Side-chain swaps in a nanobody against a DUF1413 protein

The target was a DUF1413 domain-containing protein from Eubacteriales: MDLLSRAIGRLETLDSNTQFILEDLFTSKEWSNLQNLNQTYSLGRSFKKVVDLNVLSVEALPDNGGTQRYKKI

The starting nanobody, numbered sequentially rather than by an antibody scheme, was: QWQLVESGGGLVQAGGSLRLSCTASGFTSSNYNVGWYRQTAGNEREWVAFINNGGVPAYADSVKGRFTISRDNAKNTVYLQMNSLKPEDTAVYYCAARYRSRFHIWHWGQGTPVTVSS

In silico complex, binder last:
């Protein structure tokens, strides 16, 4: 199962109104491996693209200068 | 009221192609999003592709460049064209549809099995 598909599957288990960042959908071990392989930026862009299609129960929160934040709806 | 019927699955050799269809009934507009998922025994259901109500697609990395999702709103049908099939594409394929509103739930079809042999 690819990483984007894994993130999409996991976000659907979050409670409504939960705020999260992409990293929160992965274990510390999984996220460290992604960082070591330089894959977190490409995954982040792909995930945001799917969120922007409005096909997920997720809302992108306004940019506050940090990592892109989301809310489960 | 929603009924989703997948079709087009079967047995195909590696490198071959299949076209899956998902026909939806019980609604009168194209104001719905459609996703394709696949599942093998003992594993989590894997997202494959989405197409939103405006016809804009997104794909899982494992299928980009090989699969194409499209919709024909006149027929209330969404297609998944699967090219360059590999044995690892073997799964039961499910379509799911939801009205665009964020408070509606996904409605699932019964699934159509796809087997890719070498």
């Amino acid at each position: 199962m690819d990483l984007l598909s894994r993130a999409i599957g996991r976000l659907e288990t979050l409670d409504s109104n939960t705020q999260f960042i992409l990293e929160d959908l992965f274990t510390s071990k999984e996220w460290s491996n992604l960082q070591n392989l330089n894959q977190t930026y490409s995954l982040g862009r792909s995930f945001k693209k799917v969120v922007d299609l409005n096909v997920l129960s997720v809302e992108a929160l306004p940019d506050n200068g940090g990592t892109q934040r989301y809310k489960k709806i | 009221q929603w009924q989703l019927v997948e079709s087009g699955g079967g047995l195909v050799q590696a490198g071959g192609s299949l076209r899956l269809s998902c026909t939806a009934s019980g609604f009168t507009s194209s104001n719905y999003n459609v996703g394709w998922y696949r599942q093998t025994a003992g594993n989590e259901r894997e997202w494959v592709a989405f197409i939103n109500n405006g016809g804009v697609p997104a794909y899982a990395d494992s299928v980009k460049g090989r699969f194409t999702i499209s919709r024909d709103n006149a027929k209330n049908t969404v297609y998944l064209q699967m090219n360059s099939l590999k044995p690892e594409d073997t799964a039961v394929y499910y379509c799911a549809a939801r009205y665009r509103s964020r408070f509606h739930i996904w409605h699932w079809g019964q699934g159509t099995p796809v087997t890719v042999s070498s």

All structures and binding outcomes described here were computed, and none was measured.

The first mutant changed the binder's proline 57 to threonine in CDR2, where the proline only grazed target Leu53. This variant was predicted to bind worse, so the starting design remained the parent sequence. No reliable complex emerged. So faint a contact hardly explained the loss, though a side chain branched next to the backbone may have suited this stretch poorly.

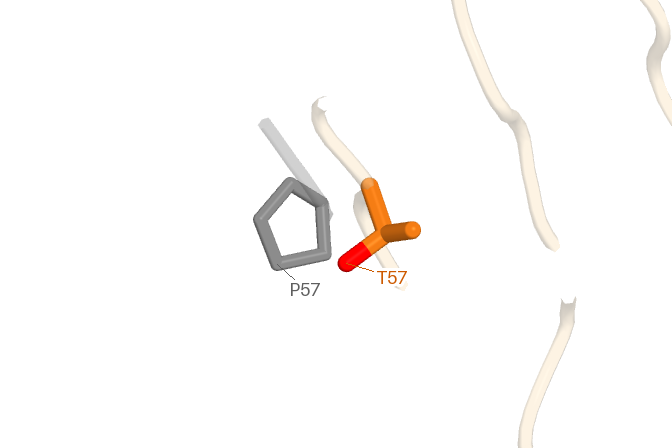
Binder proline 57 to threonine, with the old side chain gray and the new one orange; target residues, blue in these close-ups, were too distant to draw here. Here and below, any dashes link polar atoms that lie close in one sampled model; the description keeps to bonds found in a majority of the models.

The next swap took the binder's tyrosine 59 to glutamine, removing a framework ring that brushed target Leu4. With glutamine there, predicted binding held about steady, and the parent sequence was kept. Gln59 made no lasting contact with the target, which suggested that the ring's touch on Leu4 had been worth little.

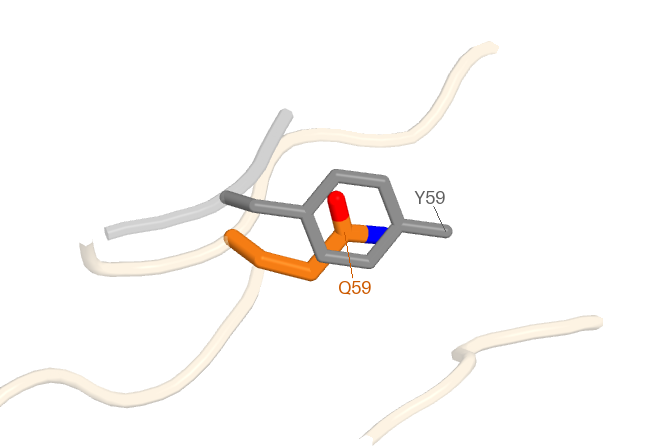
Binder tyrosine 59 to glutamine, with no target residue near enough to show.

Changing valine 56 to glycine removed a CDR2 side chain that rested against target Leu53. In the predictions, this mutant far outperformed the parent sequence, and the swap was carried forward. Gly56 only skimmed Leu53, so better packing at this position was not the explanation. Glycine can adopt backbone angles that are costly for valine, and it may have let the CDR2 turn relax into a shape that fitted the target.

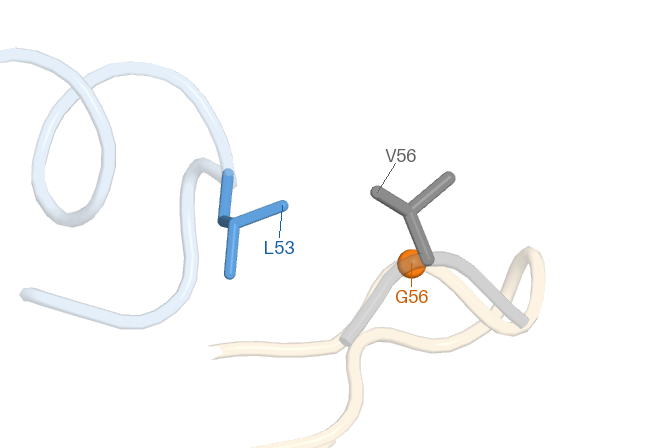
Binder valine 56 to glycine, beside target Leu53.

In the same loop, asparagine 52 to leucine replaced an amide that hydrogen-bonded to the backbone of target Leu53. The mutation severely compromised predicted affinity and was dropped. The binder could no longer be placed on the target with confidence. Leucine is close to asparagine in size but its side chain cannot form hydrogen bonds, so it probably left a target backbone group without a partner.

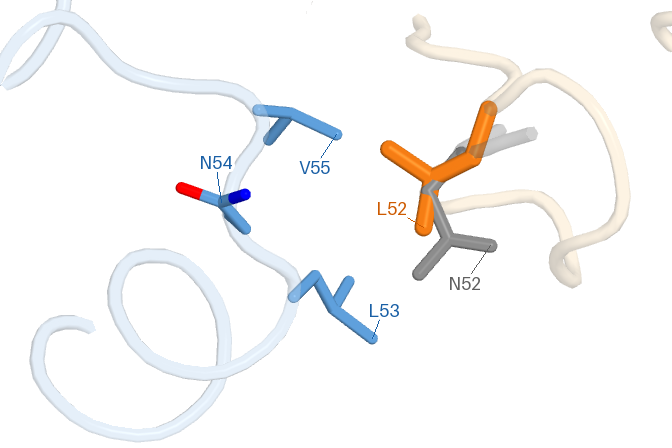
Binder asparagine 52 to leucine, with target Leu53, Asn54 and Val55.

In CDR1, valine 34 to glycine altered a residue that had no persistent contact with the target. The swap was predicted to leave the nanobody better able to bind, and it joined Gly56 in the parent sequence. Gly34 had no steady contact either, but binder Ala58 now leaned on target Leu53. The benefit was presumably indirect: this position usually points into the nanobody's core, and emptying it may have let the neighbouring CDR2 settle differently.

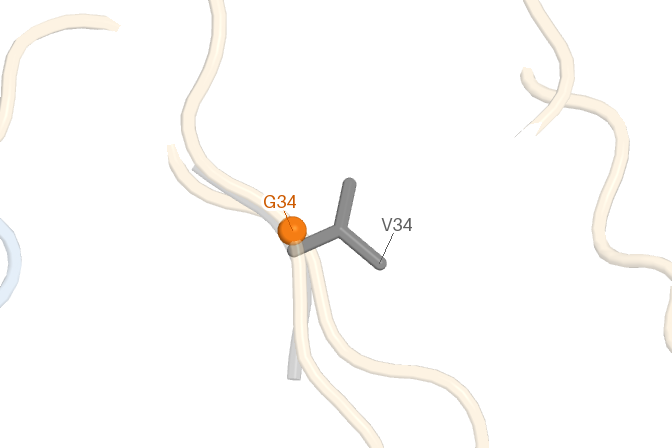
Binder valine 34 to glycine, with no target residue within drawing range.

Arginine 98 to leucine moved the changes into CDR3. The arginine hydrogen-bonded to target Ser57 and to the backbone of target Val55, while lying against Leu56 between them. The swap yielded a binder expected to grip far less firmly than the parent sequence, and it was not kept. No convincing bound arrangement was found. A branched hydrocarbon probably had little to offer the polar groups along this target loop.

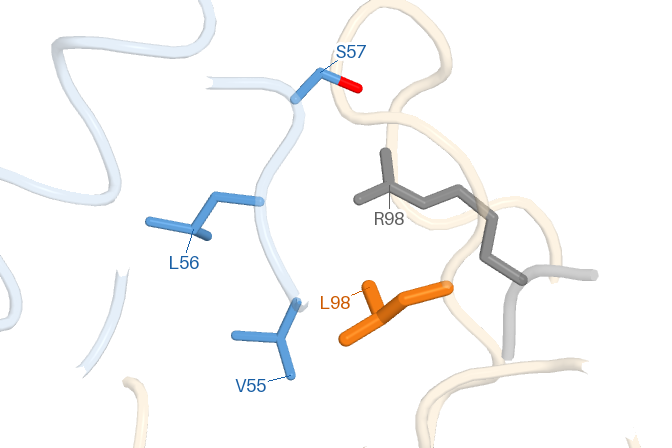
Binder arginine 98 to leucine, alongside target Val55, Leu56 and Ser57.

Phenylalanine 50 to glutamate replaced a CDR2 ring that nestled among target Ile8, Val50, Val55 and Leu56. This variant was modelled as binding far worse, and Phe50 stayed. There was no dependable structure to inspect, but the chemistry suggested a cause. Those target residues formed a hydrophobic patch, where a carboxylate would have to shed its water with no opposite charge to repay the cost.

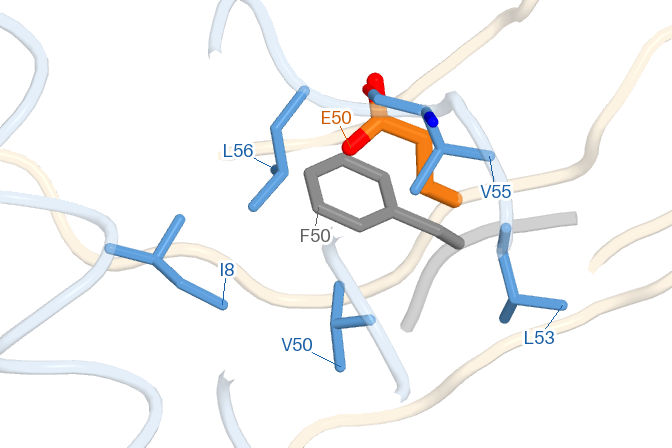
Binder phenylalanine 50 to glutamate, among target Ile8, Val50, Leu53, Val55 and Leu56.

Another CDR3 mutant changed arginine 98 to methionine, again replacing the side chain that ran along target Val55, Leu56 and Ser57. With methionine, predicted binding weakened, and the parent sequence stood. Met98 made only glancing contact with Val55 and Ser57. Binder Arg100 picked up a hydrogen bond to the backbone of target Asn54, while binder Ala58 came away from target Leu53. Methionine's flexibility may have made it easier to accommodate than leucine, but it did not replace the arginine's hydrogen bonds.

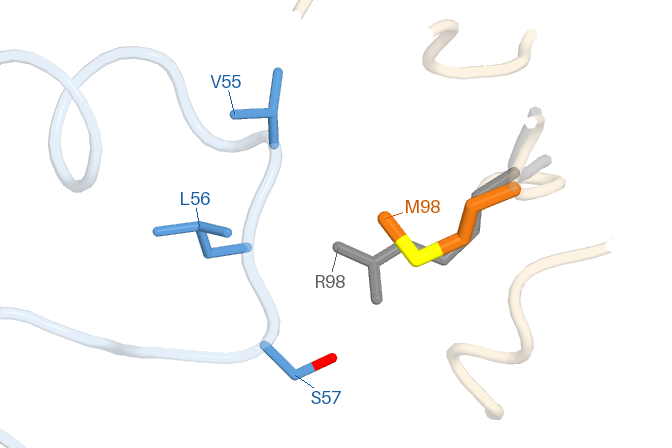
Binder arginine 98 to methionine, with target Val55, Leu56 and Ser57.

Arginine 98 to tyrosine put a phenol where the binder's arginine had bonded to target Val55 and Ser57. Assessed computationally, the mutant fell far short of the parent sequence and was set aside. Yet Tyr98 hydrogen-bonded to the backbones of target Val55 and Leu56 and pressed against both residues. Binder Arg100 also bonded to and lay against target Asn54, and binder His104 reached target Ile73, although Ala58 lost its hold on target Leu53. These contacts did not account for so large a drop. Possibly the rigid ring could be housed only by shifting the binder away from a better fit at CDR2.

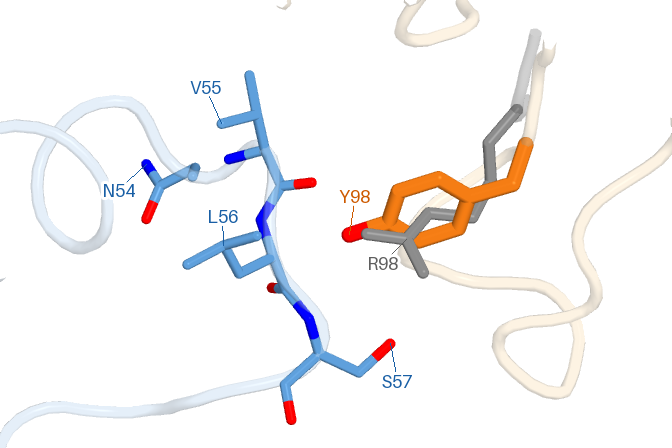
Binder arginine 98 to tyrosine, with target Asn54, Val55, Leu56 and Ser57.

Alanine 58 to leucine enlarged the small CDR2 residue that sat against target Leu53. The mutation sharply reduced computed affinity, so alanine was retained. The complex was too uncertain to read contacts from. Most likely there was room here for a methyl group and little more, so that even a side chain matching Leu53 in hydrophobicity pushed the surfaces apart.

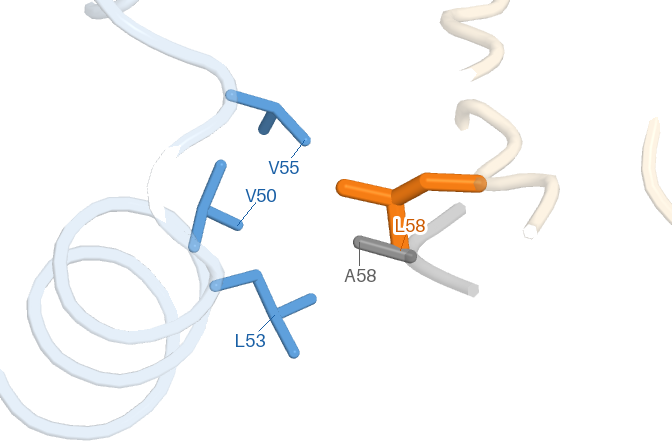
Binder alanine 58 to leucine, near target Val50, Leu53 and Val55.

Asparagine 52 to isoleucine returned to the CDR2 amide that bonded to the main chain of target Leu53. This swap was expected to leave the nanobody much less able to bind, and it was discarded. As with leucine, no trustworthy complex resulted. Moving the branch point had not helped, which pointed to the missing hydrogen bond as the shared problem.

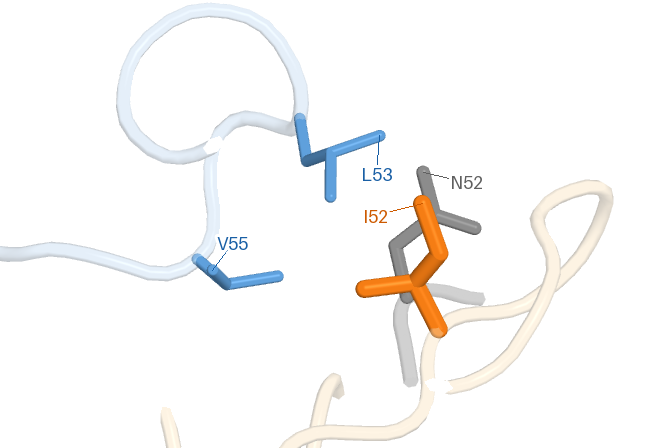
Binder asparagine 52 to isoleucine, with target Leu53 and Val55.

The binder's phenylalanine 50 to methionine swap offered a flexible, nonpolar chain in place of the ring that met target Ile8, Val50, Val55 and Leu56. It yielded a binder predicted to hold the target far less firmly, and the parent sequence was unchanged. Its position on the target was poorly defined. Hydrophobicity alone seemed insufficient, perhaps because a slender chain could not cover the patch as a broad, flat ring did.

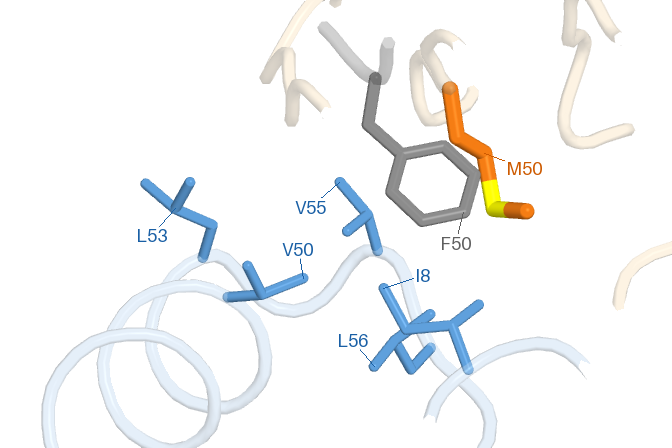
Binder phenylalanine 50 to methionine, with target Ile8, Val50, Leu53, Val55 and Leu56.

Next door in CDR2, isoleucine 51 to leucine exchanged one isomer for another at a residue that only just reached target Val55. The variant was computed to bind far worse and was not taken forward. It gave no credible binding geometry, and the marginal contact did not explain why. Ile51 probably faced mainly inward, where its exact shape could have supported the binder's Phe50 and Asn52 on either side.

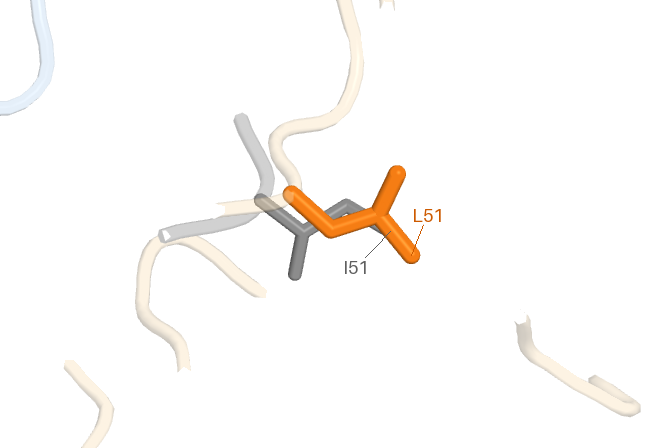
Binder isoleucine 51 to leucine, with no target residue close enough to appear.

Phenylalanine 50 to tyrosine added a hydroxyl to the binder ring lodged among target Ile8, Val50, Val55 and Leu56. With that addition, predicted binding weakened greatly, and phenylalanine remained in place. Here too, no confident complex was obtained. The tip of the ring may have had neither space nor a polar partner for a hydroxyl. Taken with glutamate and methionine, this suggested that the patch selected for both shape and nonpolar character.

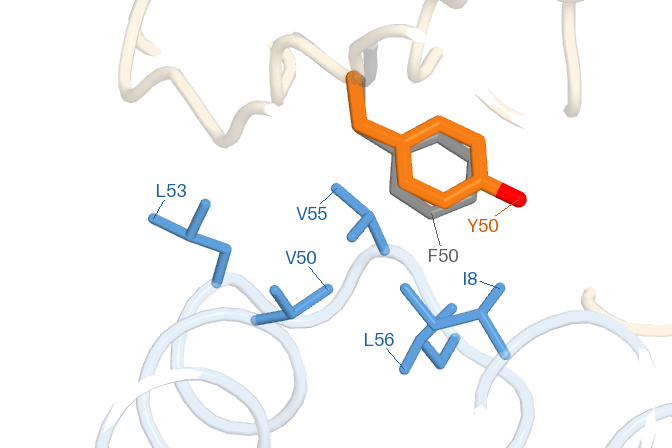
Binder phenylalanine 50 to tyrosine, among target Ile8, Val50, Leu53, Val55 and Leu56.

Arginine 98 to asparagine shortened and neutralized the CDR3 side chain that bonded to target Val55 and Ser57 and rested on Leu56. As modelled, the mutant outperformed the parent sequence, and Asn98 was carried forward with the two glycines. It kept the hydrogen bond to the Val55 backbone while giving up Leu56 and Ser57. Elsewhere, binder Tyr37 gained a hydrogen bond to target Glu12, and binder Trp106 settled against target Val55. A compact amide may have satisfied the backbone while letting the surrounding surfaces close up. That reading fitted the other mutants, since leucine and methionine lacked the bond and tyrosine supplied it with much more bulk.

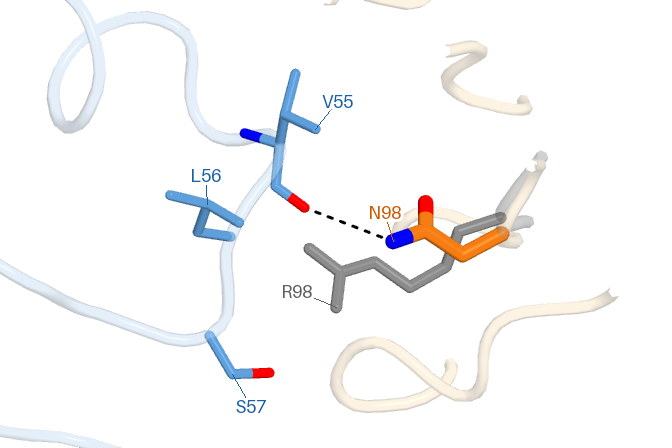
Binder arginine 98 to asparagine, beside target Val55, Leu56 and Ser57.

Proline 57 to methionine revisited the CDR2 residue in light contact with target Leu53. The mutation left predicted affinity roughly intact, and the parent sequence kept its proline. Met57 touched Leu53 just as lightly. The proline ring therefore seemed dispensable, and an unbranched chain may have been easier to accept than threonine, although the two were tried in different parent sequences.

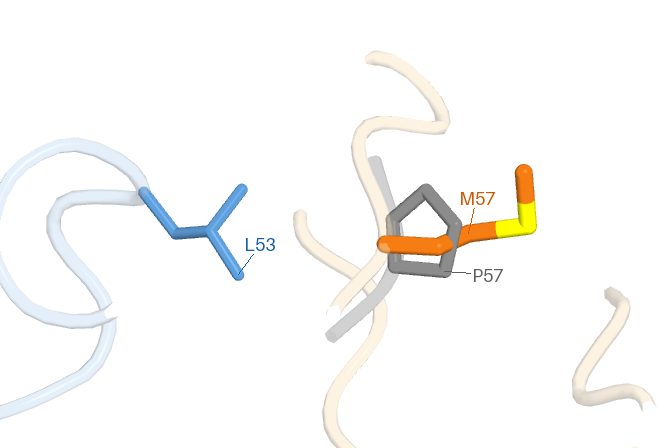
Binder proline 57 to methionine, next to target Leu53.

In CDR3, phenylalanine 103 to aspartate replaced a ring that lay on target Ile73. The nanobody was predicted to be about as able to bind as before, and the swap was not adopted. The Ile73 contact went, but Asp103 formed a backbone hydrogen bond with target Ser57, and binder Trp106 gained a hydrogen bond to target Glu12. The new polar contacts may have roughly offset the lost packing.

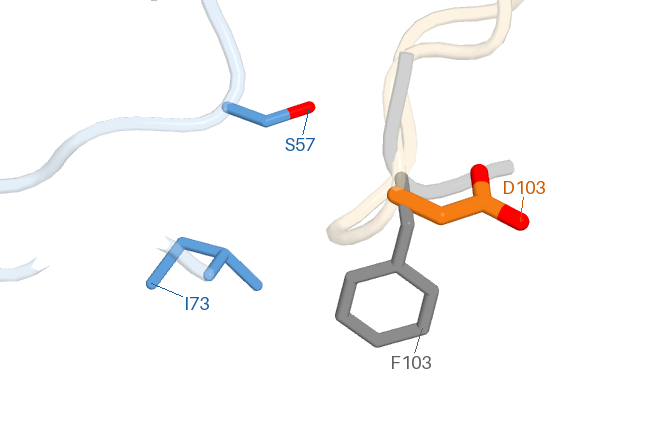
Binder phenylalanine 103 to aspartate, with target Ser57 and Ile73.

Asparagine 52 to valine placed a small, branched hydrocarbon where the binder's amide had bonded to the backbone of target Leu53. The resulting binder had a far weaker predicted grip than the parent sequence, and Asn52 stayed. Its docking was uncertain. Since valine fared as poorly as the larger leucine and isoleucine, lost hydrogen bonding looked a likelier cause than excess size.

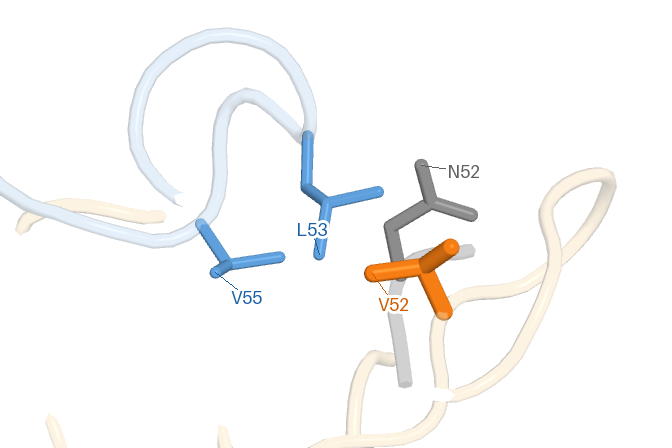
Binder asparagine 52 to valine, near target Leu53 and Val55.

Histidine 104 to serine trimmed a CDR3 ring that leaned against target Ser57. This variant was predicted to bind about the same, and the parent sequence was retained. Ser104 scarcely reached Ser57, so the histidine's packing had probably contributed little.

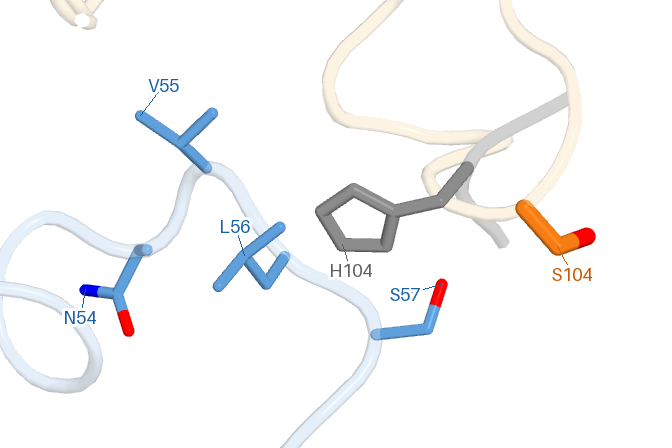
Binder histidine 104 to serine, with target Asn54, Val55, Leu56 and Ser57.

The best design of the series combined valine 34 to glycine, valine 56 to glycine and arginine 98 to asparagine. It was predicted to bind far better than the starting nanobody, with a confidently modelled interface, and its sequence was: QWQLVESGGGLVQAGGSLRLSCTASGFTSSNYNGGWYRQTAGNEREWVAFINNGGGPAYADSVKGRFTISRDNAKNTVYLQMNSLKPEDTAVYYCAANYRSRFHIWHWGQGTPVTVSS

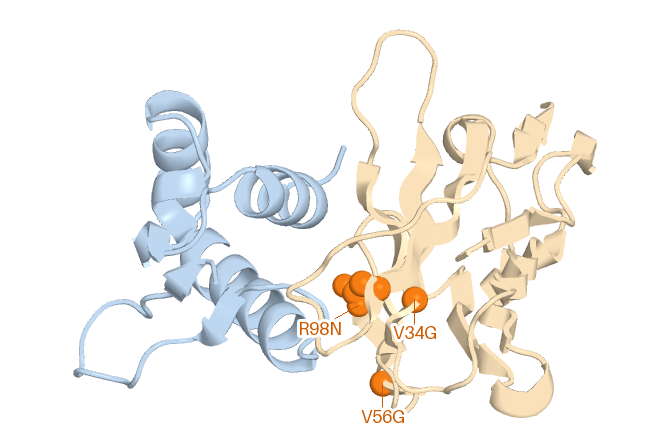
The whole final complex, with the target pale blue, the binder pale orange and the side chains that differ from the start shown as orange spheres.

Overall, the predictions favored a binder that covered the target's hydrophobic patch of Ile8, Val50, Val55 and Leu56 and hydrogen-bonded to the backbone beside it. That meant phenylalanine at binder position 50, asparagine at 52 for the backbone of target Leu53, and a compact polar residue at 98 for the backbone of target Val55, with asparagine the best of those tried. Around these, they favored a small alanine at binder position 58, isoleucine at 51, and glycines at 34 and 56, the last three probably for their effect on the binder's own shape.

The nanobody's framework also formed part of the modelled interface. Trp47 lay on target Leu4, Ser5 and Ile8, Tyr37 bonded to target Glu12, Asp61 and Ser62 bonded to target Asp2, and Glu44 and Glu46 met target Met1. None of these was varied, so their preferences remained untested. Binder positions 59, 103 and 104 each tolerated the swap tried, and 57 accepted methionine though not threonine. The changes to avoid in the binder, by these predictions, were a charge, a hydroxyl or a flexible chain at 50, aliphatic side chains at 52, nonpolar or bulky aromatic ones at 98, added bulk at 58, and even a swap as mild as leucine at 51.